# Nanobody variants against the universal stress protein UspA

## The starting design and how it sits

The starting design is a nanobody (VHH) modelled against universal stress protein UspA from Rhodobacterales, whose sequence here may be a single domain. All structures are computed, and each change in binding is a prediction model's assessment of the interface, not a measurement.

Target sequence: MFKSILLALDINDPDGAVRCTKAAVEMVTSQGASLHILNVVPDDGMAIVSASLKADHNETAVEASRAALRAWAQSNVPPELGPQLHVARGKIYDQILKTARKLNVDAIVVGAHNPELKDYLLGSNAARVARHAKQSVFVIR

Starting design: QLQLVESGGGLVQAGGSMRLSCAASRNIGNFLVGWHRQAPGKQRELVAKIYRDNTNYADSVKGRFTISRDNTKNTVYLQMNSLKVEDTAVYYCAAWDPKSWKSYWGQGTQVTVSS

Computed backbone of the complex, before any changes:
Amino acid sequence: MFKSILLALDINDPDGAVRCTKAAVEMVTSQGASLHILNVVPDDGMAIVSASLKADHNETAVEASRAALRAWAQSNVPPELGPQLHVARGKIYDQILKTARKLNVDAIVVGAHNPELKDYLLGSNAARVARHAKQSVFVIR
Amino acid sequence: QLQLVESGGGLVQAGGSMRLSCAASRNIGNFLVGWHRQAPGKQRELVAKIYRDNTNYADSVKGRFTISRDNTKNTVYLQMNSLKVEDTAVYYCAAWDPKSWKSYWGQGTQVTVSS
């Protein structure tokens, strides 16, 4: 029985993000859990959200991520669940683990998908989260 | 079609109590029902939610607020005790159907806590 769930989203994989979100929504609803949603901005800062990102400014990338995450949640998460939105910057798996500990969540929901890998293979971030998390980890294929 | 009507709001002194009601036009026993609030200049936030036997509360209201439901009256309640000035807001009832993913919102009821 989980009371607090962290959904780690990859907004650059929209099909995987939809599947992960639906799974997290079902878990949160059925168990009466609180929902946290995290998007991690990688350190190396490729301009991945909008062509309007042209300056090498970490704050601009984080601001773009917050706007994208807010818009995504508005379209894909029932507001009745009261999701709390988080953006972190750094190595993806590391920030997922740190955020899970800081928020003291019971479970982490991550996608399995890496577009550079075959469909059945587990992406490196999901594998590292599953290996190192103290919380339960749900990997959504 | 589902209509939600909130009632029970008003003016109350700090330390006081108030009960909000959310009356639904039909059975909402299988819906997730929540109370949300929006203070002036702030974003709307979830205060409490109930789905079947499961309840969840925002940290700011734990121990003071209780959500409950009476399915025979199609009504969800929010009992608010030990009210603080910070609890001043418009309170909205919302129902979400997990099967259809449809959301329904009431018009809101004002709660004002005076010091």
């Amino acid at each position: 029985m989980f009371k607090s769930i962290l959904l780690a989203l990859d907004i650059n994989d929209p099909d995987g993000a939809v599947r992960c979100t639906k799974a997290a929504v079902e878990m949160v609803t059925s168990q009466g859990a609180s929902l946290h949603i995290l998007n991690v901005v990688p350190d190396d800062g490729m301009a991945i959200v909008s062509a309007s990102l042209k300056a090498d400014h970490n704050e601009t990338a984080v601001e773009a991520s917050r706007a994208a995450l807010r818009a995504w949640a508005q379209s894909n998460v029932p507001p009745e669940l009261g999701p709390q939105l988080h953006v972190a910057r750094g190595k993806i798996y590391d920030q997922i683990l740190k955020t899970a500990r800081k928020l003291n969540v019971d479970a982490i929901v991550v996608g399995a998908h890496n577009p550079e890998l075959k469909d059945y293979l587990l992406g490196s971030n999901a594998a590292r989260v599953a290996r190192h998390a103290k919380q339960s980890v749900f990997v959504i294929r | 079609q589902l209509q939600l009507v909130e009632s029970g709001g008003g003016l109350v002194q700090a330390g006081g109590s108030m009960r909000l009601s959310c009356a639904a036009s039909r059975n909402i026993g299988n819906f997730l029902v929540g109370w949300h609030r929006q203070a002036p200049g702030k974003q709307r936030e979830l205060v409490a939610k109930i789905y079947r036997d499961n309840t969840n509360y925002a940290d700011s209201v734990k121990g003071r607020f209780t959500i409950s439901r009476d399915n025979t009256k199609n009504t969800v309640y929010l009992q608010m005790n030990s009210l603080k000035v910070e609890d001043t807001a418009v309170y909205y009832c919302a129902a979400w159907d997990p099967k259809s993913w449809k959301s329904y919102w009431g018009q809101g009821t004002q709660v004002t806590v005076s010091s």

Numbering is sequential along each chain and follows no antibody scheme.

The nanobody covers two neighbouring stretches of the target: Val25 to Ser34, where a helix runs through a loop into a strand, and Pro78 to Gly82. The binder's Trp96 and Trp101 in CDR3 bridge the two, as does Leu32 in CDR1. CDR2 lies along the end of the helix and hydrogen-bonds to the target backbone. The framework takes part too, with His36, Leu46 and Trp105 resting on the second stretch.

## Side chains around the target's Pro78 to Leu81

Trp101→Tyr, in CDR3, gives a far poorer predicted binder than the start. The tryptophan lies against the target's Val25 and Pro78, whereas the tyrosine variant cannot be placed reliably. A smaller, more polar ring probably covers this nonpolar patch less well.

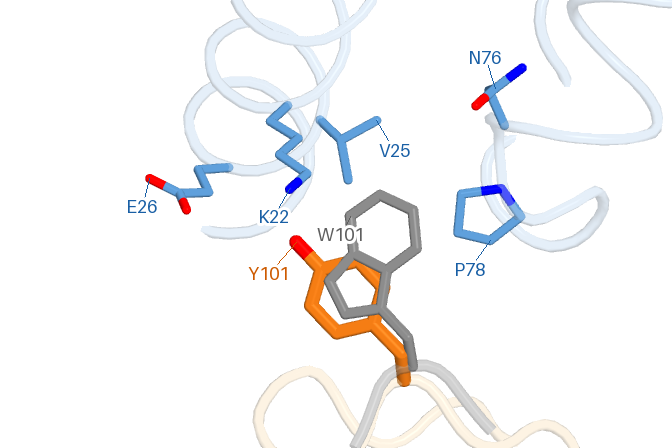
Trp101→Tyr, with the old side chain in gray, the new one in orange and target residues, including Val25 and Pro78, in blue. Dashes in these pictures mark polar contacts in a single prediction; the discussion ignores those that don't recur across predictions.

Ser103→Lys, also in CDR3, is predicted to bind much worse. Serine hydrogen-bonds to the target's Glu80, and with lysine no dependable binding geometry emerges. Although the charges are complementary, the long side chain may not fit where the short one does.

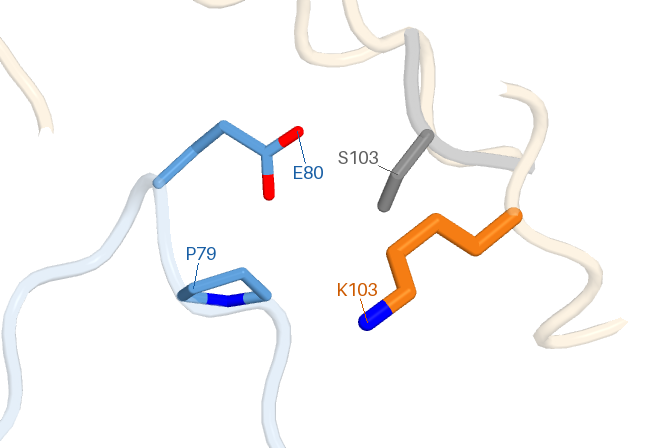
Ser103→Lys beside the target's Pro79 and Glu80.

In CDR2, Lys49→Met is predicted to destabilize the complex severely. The lysine donates hydrogen bonds to the backbone of the target's Ala33 and Leu81, tying the two stretches together. Methionine has a similar shape but no donor, which may be why the variant's position on the target is uncertain.

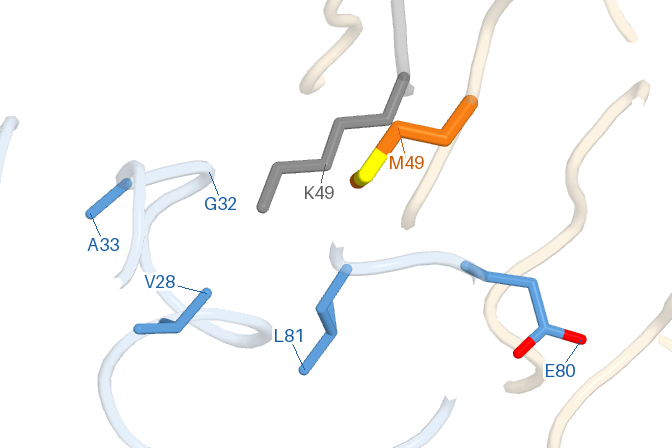
Lys49→Met among target residues including Ala33 and Leu81.

Back in CDR3, Ser103→Thr comes out far behind in the prediction. Threonine retains a hydroxyl like the one that bonds to the target's Glu80, yet no convincing complex forms. Its extra methyl group may crowd the site or turn the hydroxyl away.

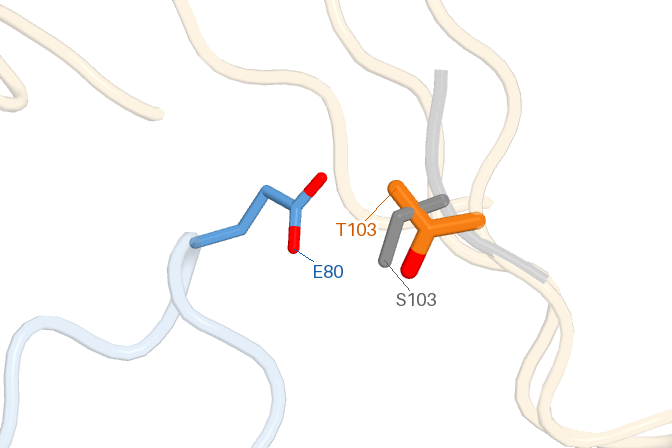
Ser103→Thr with the target's Glu80.

The Ala95→Asn variant, altered near the base of CDR3, is expected to be a much weaker binder. Alanine only grazes the target's Glu80, and the variant has no trustworthy placement, so the contacts explain little. A larger, polar residue might disturb the footing of the loop.

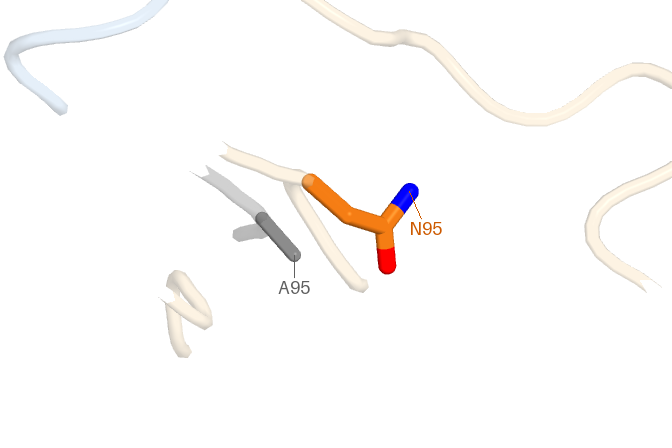
Ala95→Asn, with no target residue close enough to be drawn.

## CDR2 at the helix end, and CDR1

Asn54→Val in CDR2 is predicted to bind about as well as the start and is not kept. Asparagine hydrogen-bonds to the backbone of the target's Ser30 and leans on Gln31, while valine rests on the target's Gly32. Elsewhere, binder Asn56 gains a hydrogen bond to target Ser34, and binder Trp105 loses one to target Glu80. The gains and losses appear to cancel.

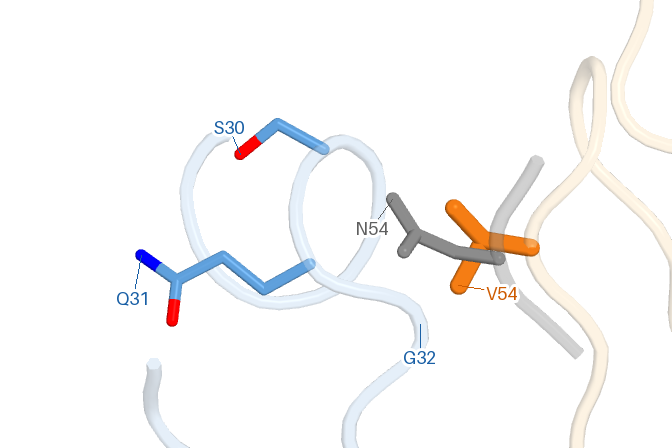
Asn54→Val next to the target's Ser30, Gln31 and Gly32.

Tyr51→Phe, in the same loop, comes out roughly level in the prediction, so tyrosine stays. Both rings sit against the target's Thr29 and Ser30, suggesting that the hydroxyl adds little.

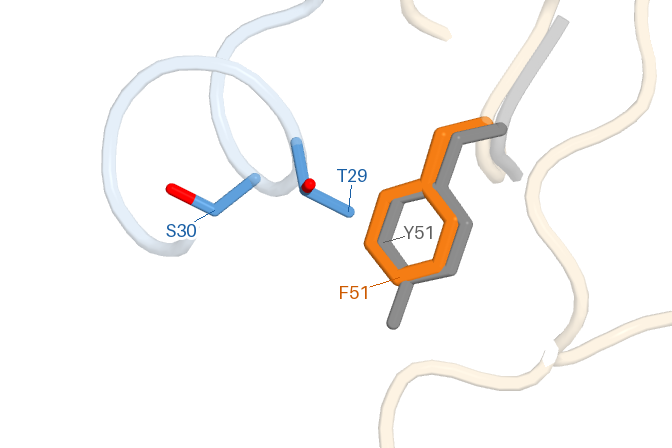
Tyr51→Phe with the target's Thr29 and Ser30.

Phe31→Tyr in CDR1 makes a better predicted binder and becomes the best design so far. Neither ring has a lasting contact with the target, so the contacts do not explain the gain. An effect on the shape of CDR1 is possible. The following variants all carry this replacement.

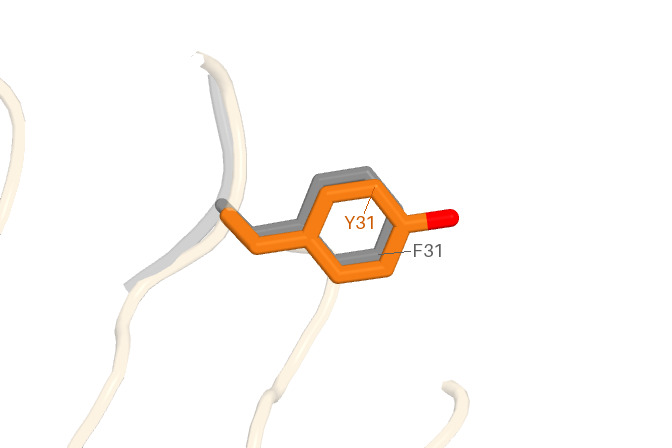
Phe31→Tyr, with no target residue near enough to show.

## CDR3 and CDR2 around the target's Glu80 and Thr29

Ala94→Lys, at the base of CDR3, is predicted to bind far worse than the best design so far. Alanine makes only glancing contact with the target's Glu80, and the lysine variant finds no clear seat. As at binder position 103, bulk may outweigh any attraction to the acid.

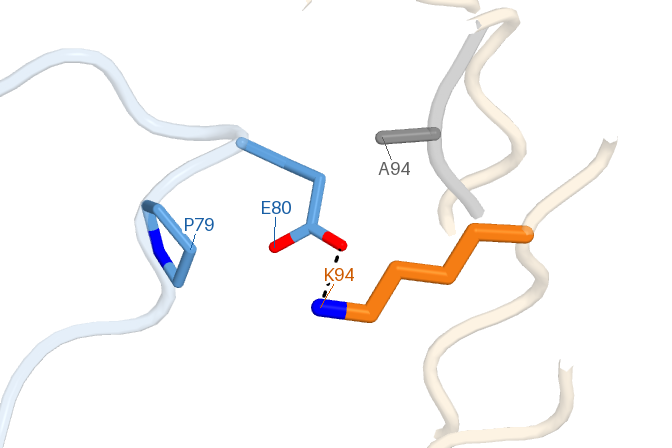
Ala94→Lys near the target's Pro79 and Glu80.

With Tyr51→Arg in CDR2, the nanobody is expected to be a much weaker binder. Tyrosine lies on the target's Thr29 in the best design so far, but the arginine complex is too uncertain to interpret. A flexible, charged chain is probably a poor substitute for a broad ring.

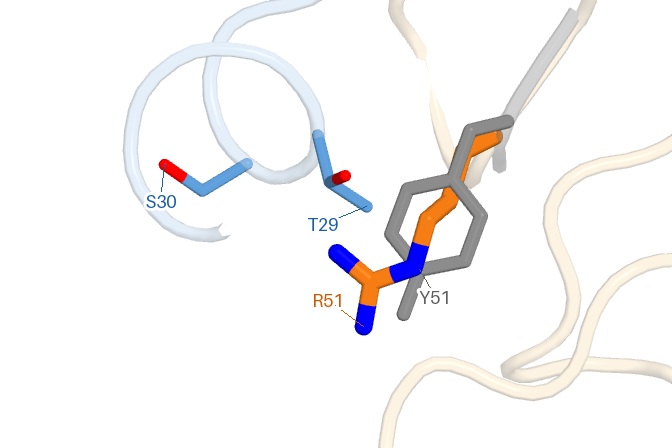
Tyr51→Arg beside the target's Thr29 and Ser30.

Tyr51→Ile also falls far behind in the prediction. The ring that meets the target's Thr29 is gone, and no reliable arrangement takes its place. Since phenylalanine is tolerated, this position seems to need an aromatic shape and not merely a hydrophobic residue.

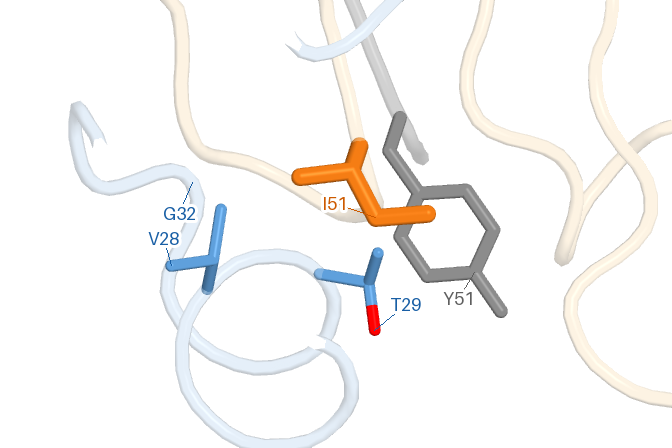
Tyr51→Ile with the target's Val28, Thr29 and Gly32.

Ser103→Gly in CDR3 is predicted to destabilize the complex greatly. Glycine removes the hydroxyl that bonds to the target's Glu80, and the binding mode becomes ill-defined. Together with the lysine and threonine variants, this suggests a need for both small size and a hydrogen-bond donor.

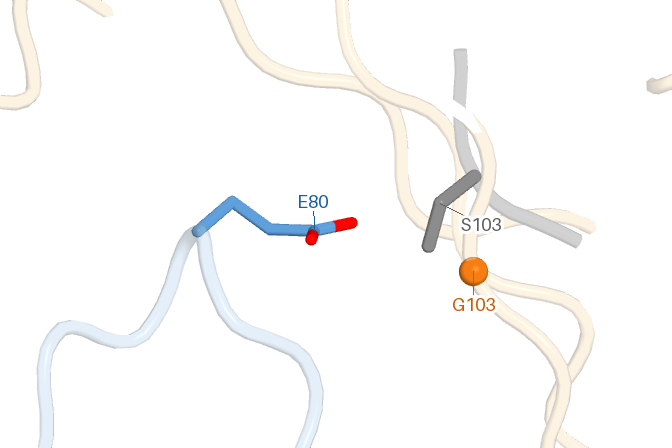
Ser103→Gly next to the target's Glu80.

One position away, Lys102→Asp is predicted to bind better and joins Tyr31 in the best design so far. Neither lysine nor aspartate touches the target consistently, though binder Asn54 gains contact with target Gly32. The charge reversal may alter the conformation of CDR3 or the overall electrostatics, but the contacts do not settle the cause.

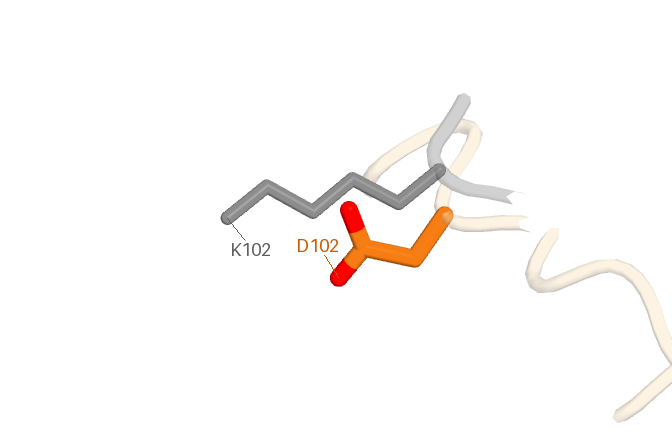
Lys102→Asp, with no target residue within drawing distance.

## CDR2 and CDR1 around the target's Gly32 and Leu81

Asn56→Trp in CDR2 yields a far poorer predicted binder. In the best design so far, asparagine hydrogen-bonds to the backbone of the target's Lys3 and Gly32 and nestles against its Gly32, Ala33 and Ser34. Tryptophan holds no steady contact, probably because it is too large for this spot. Binder Pro98 also leaves target Thr29, and binder Trp105 loses its hydrogen bond to target Glu80.

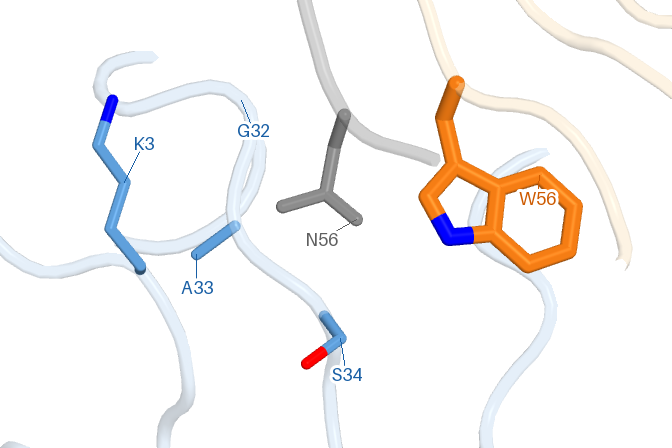
Asn56→Trp with the target's Lys3, Gly32, Ala33 and Ser34.

Asn54→Leu, nearby in CDR2, comes out ahead in the prediction and is carried forward. Leucine gives up the hydrogen bond to the backbone of the target's Ser30, keeps contact with its Gln31 and Gly32, and reaches its Met1. That added nonpolar contact may explain why leucine helps where the shorter valine does not, although valine is compared in an earlier background.

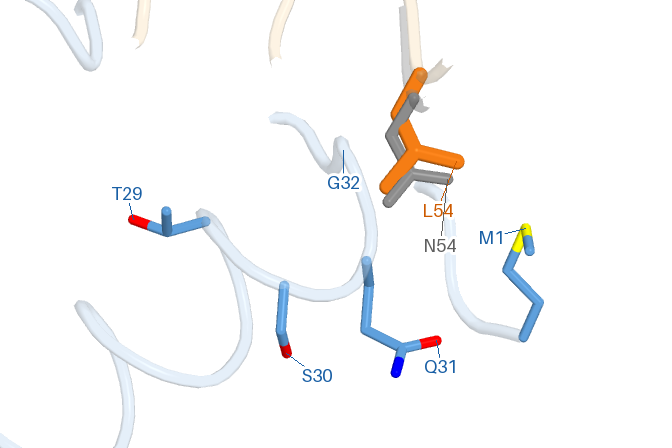
Asn54→Leu among target residues including Met1, Gln31 and Gly32.

The CDR1 variant Leu32→Gln is expected to be a far weaker binder and is not kept. Leucine fits against the target's Glu80 and Leu81, whereas glutamine hydrogen-bonds to the backbone of that glutamate. Binder Ser103 gains packing with target Glu80, but binder Leu54 parts from target Met1 and binder Trp105 from target Pro79. The new hydrogen bond apparently cannot repay the lost nonpolar packing.

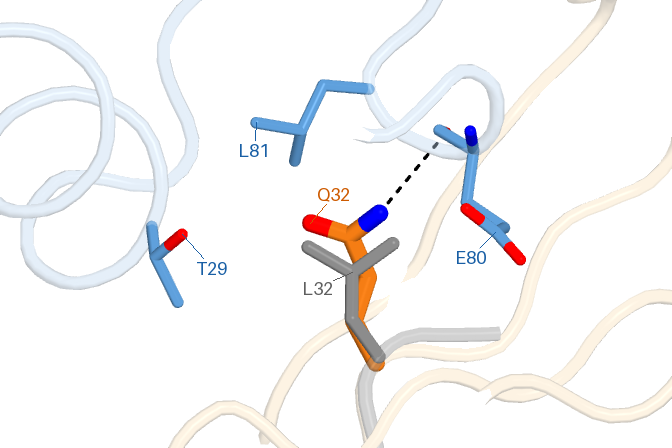
Leu32→Gln beside the target's Thr29, Glu80 and Leu81.

## The best design and its interface

The best design overall combines Phe31→Tyr, Asn54→Leu and Lys102→Asp, and is predicted to bind far better than the start, with a confidently modelled interface.

Final design: QLQLVESGGGLVQAGGSMRLSCAASRNIGNYLVGWHRQAPGKQRELVAKIYRDLTNYADSVKGRFTISRDNTKNTVYLQMNSLKVEDTAVYYCAAWDPKSWDSYWGQGTQVTVSS

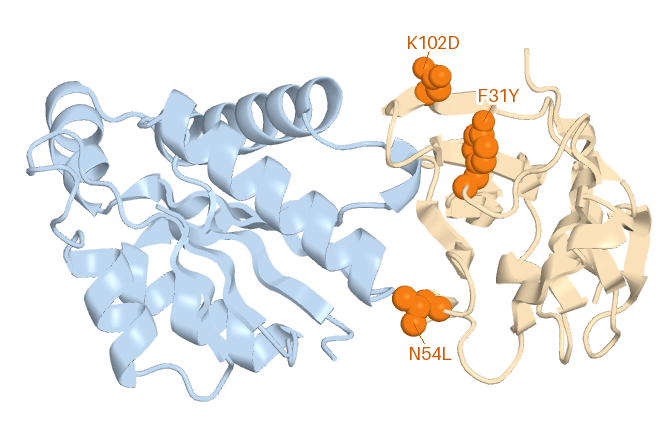
The whole final complex, with the target in pale blue, the binder in pale orange and the side chains that differ from the start as orange spheres.

The predictions favor a binder that covers the target's Val25, Thr29, Pro78 and Leu81 with nonpolar side chains, here Leu32, Trp96, Trp101 and an aromatic ring at position 51. Around the target's Glu80, they favor serine at binder position 103 and small residues at 94 and 95. The binder's His36 and Trp105 also meet this glutamate, though they, like Trp96, are not varied.

In CDR2, the predictions favor Lys49 and Asn56 as hydrogen-bond partners for the target backbone, and leucine at 54 to reach the target's Met1. Away from direct contact, they prefer tyrosine at binder position 31 and aspartate at 102. They disfavor lysines crowded toward the target's Glu80, a bulky ring at binder position 56, loss of the ring at 51, and more polar substitutes for the binder's Leu32 or Trp101.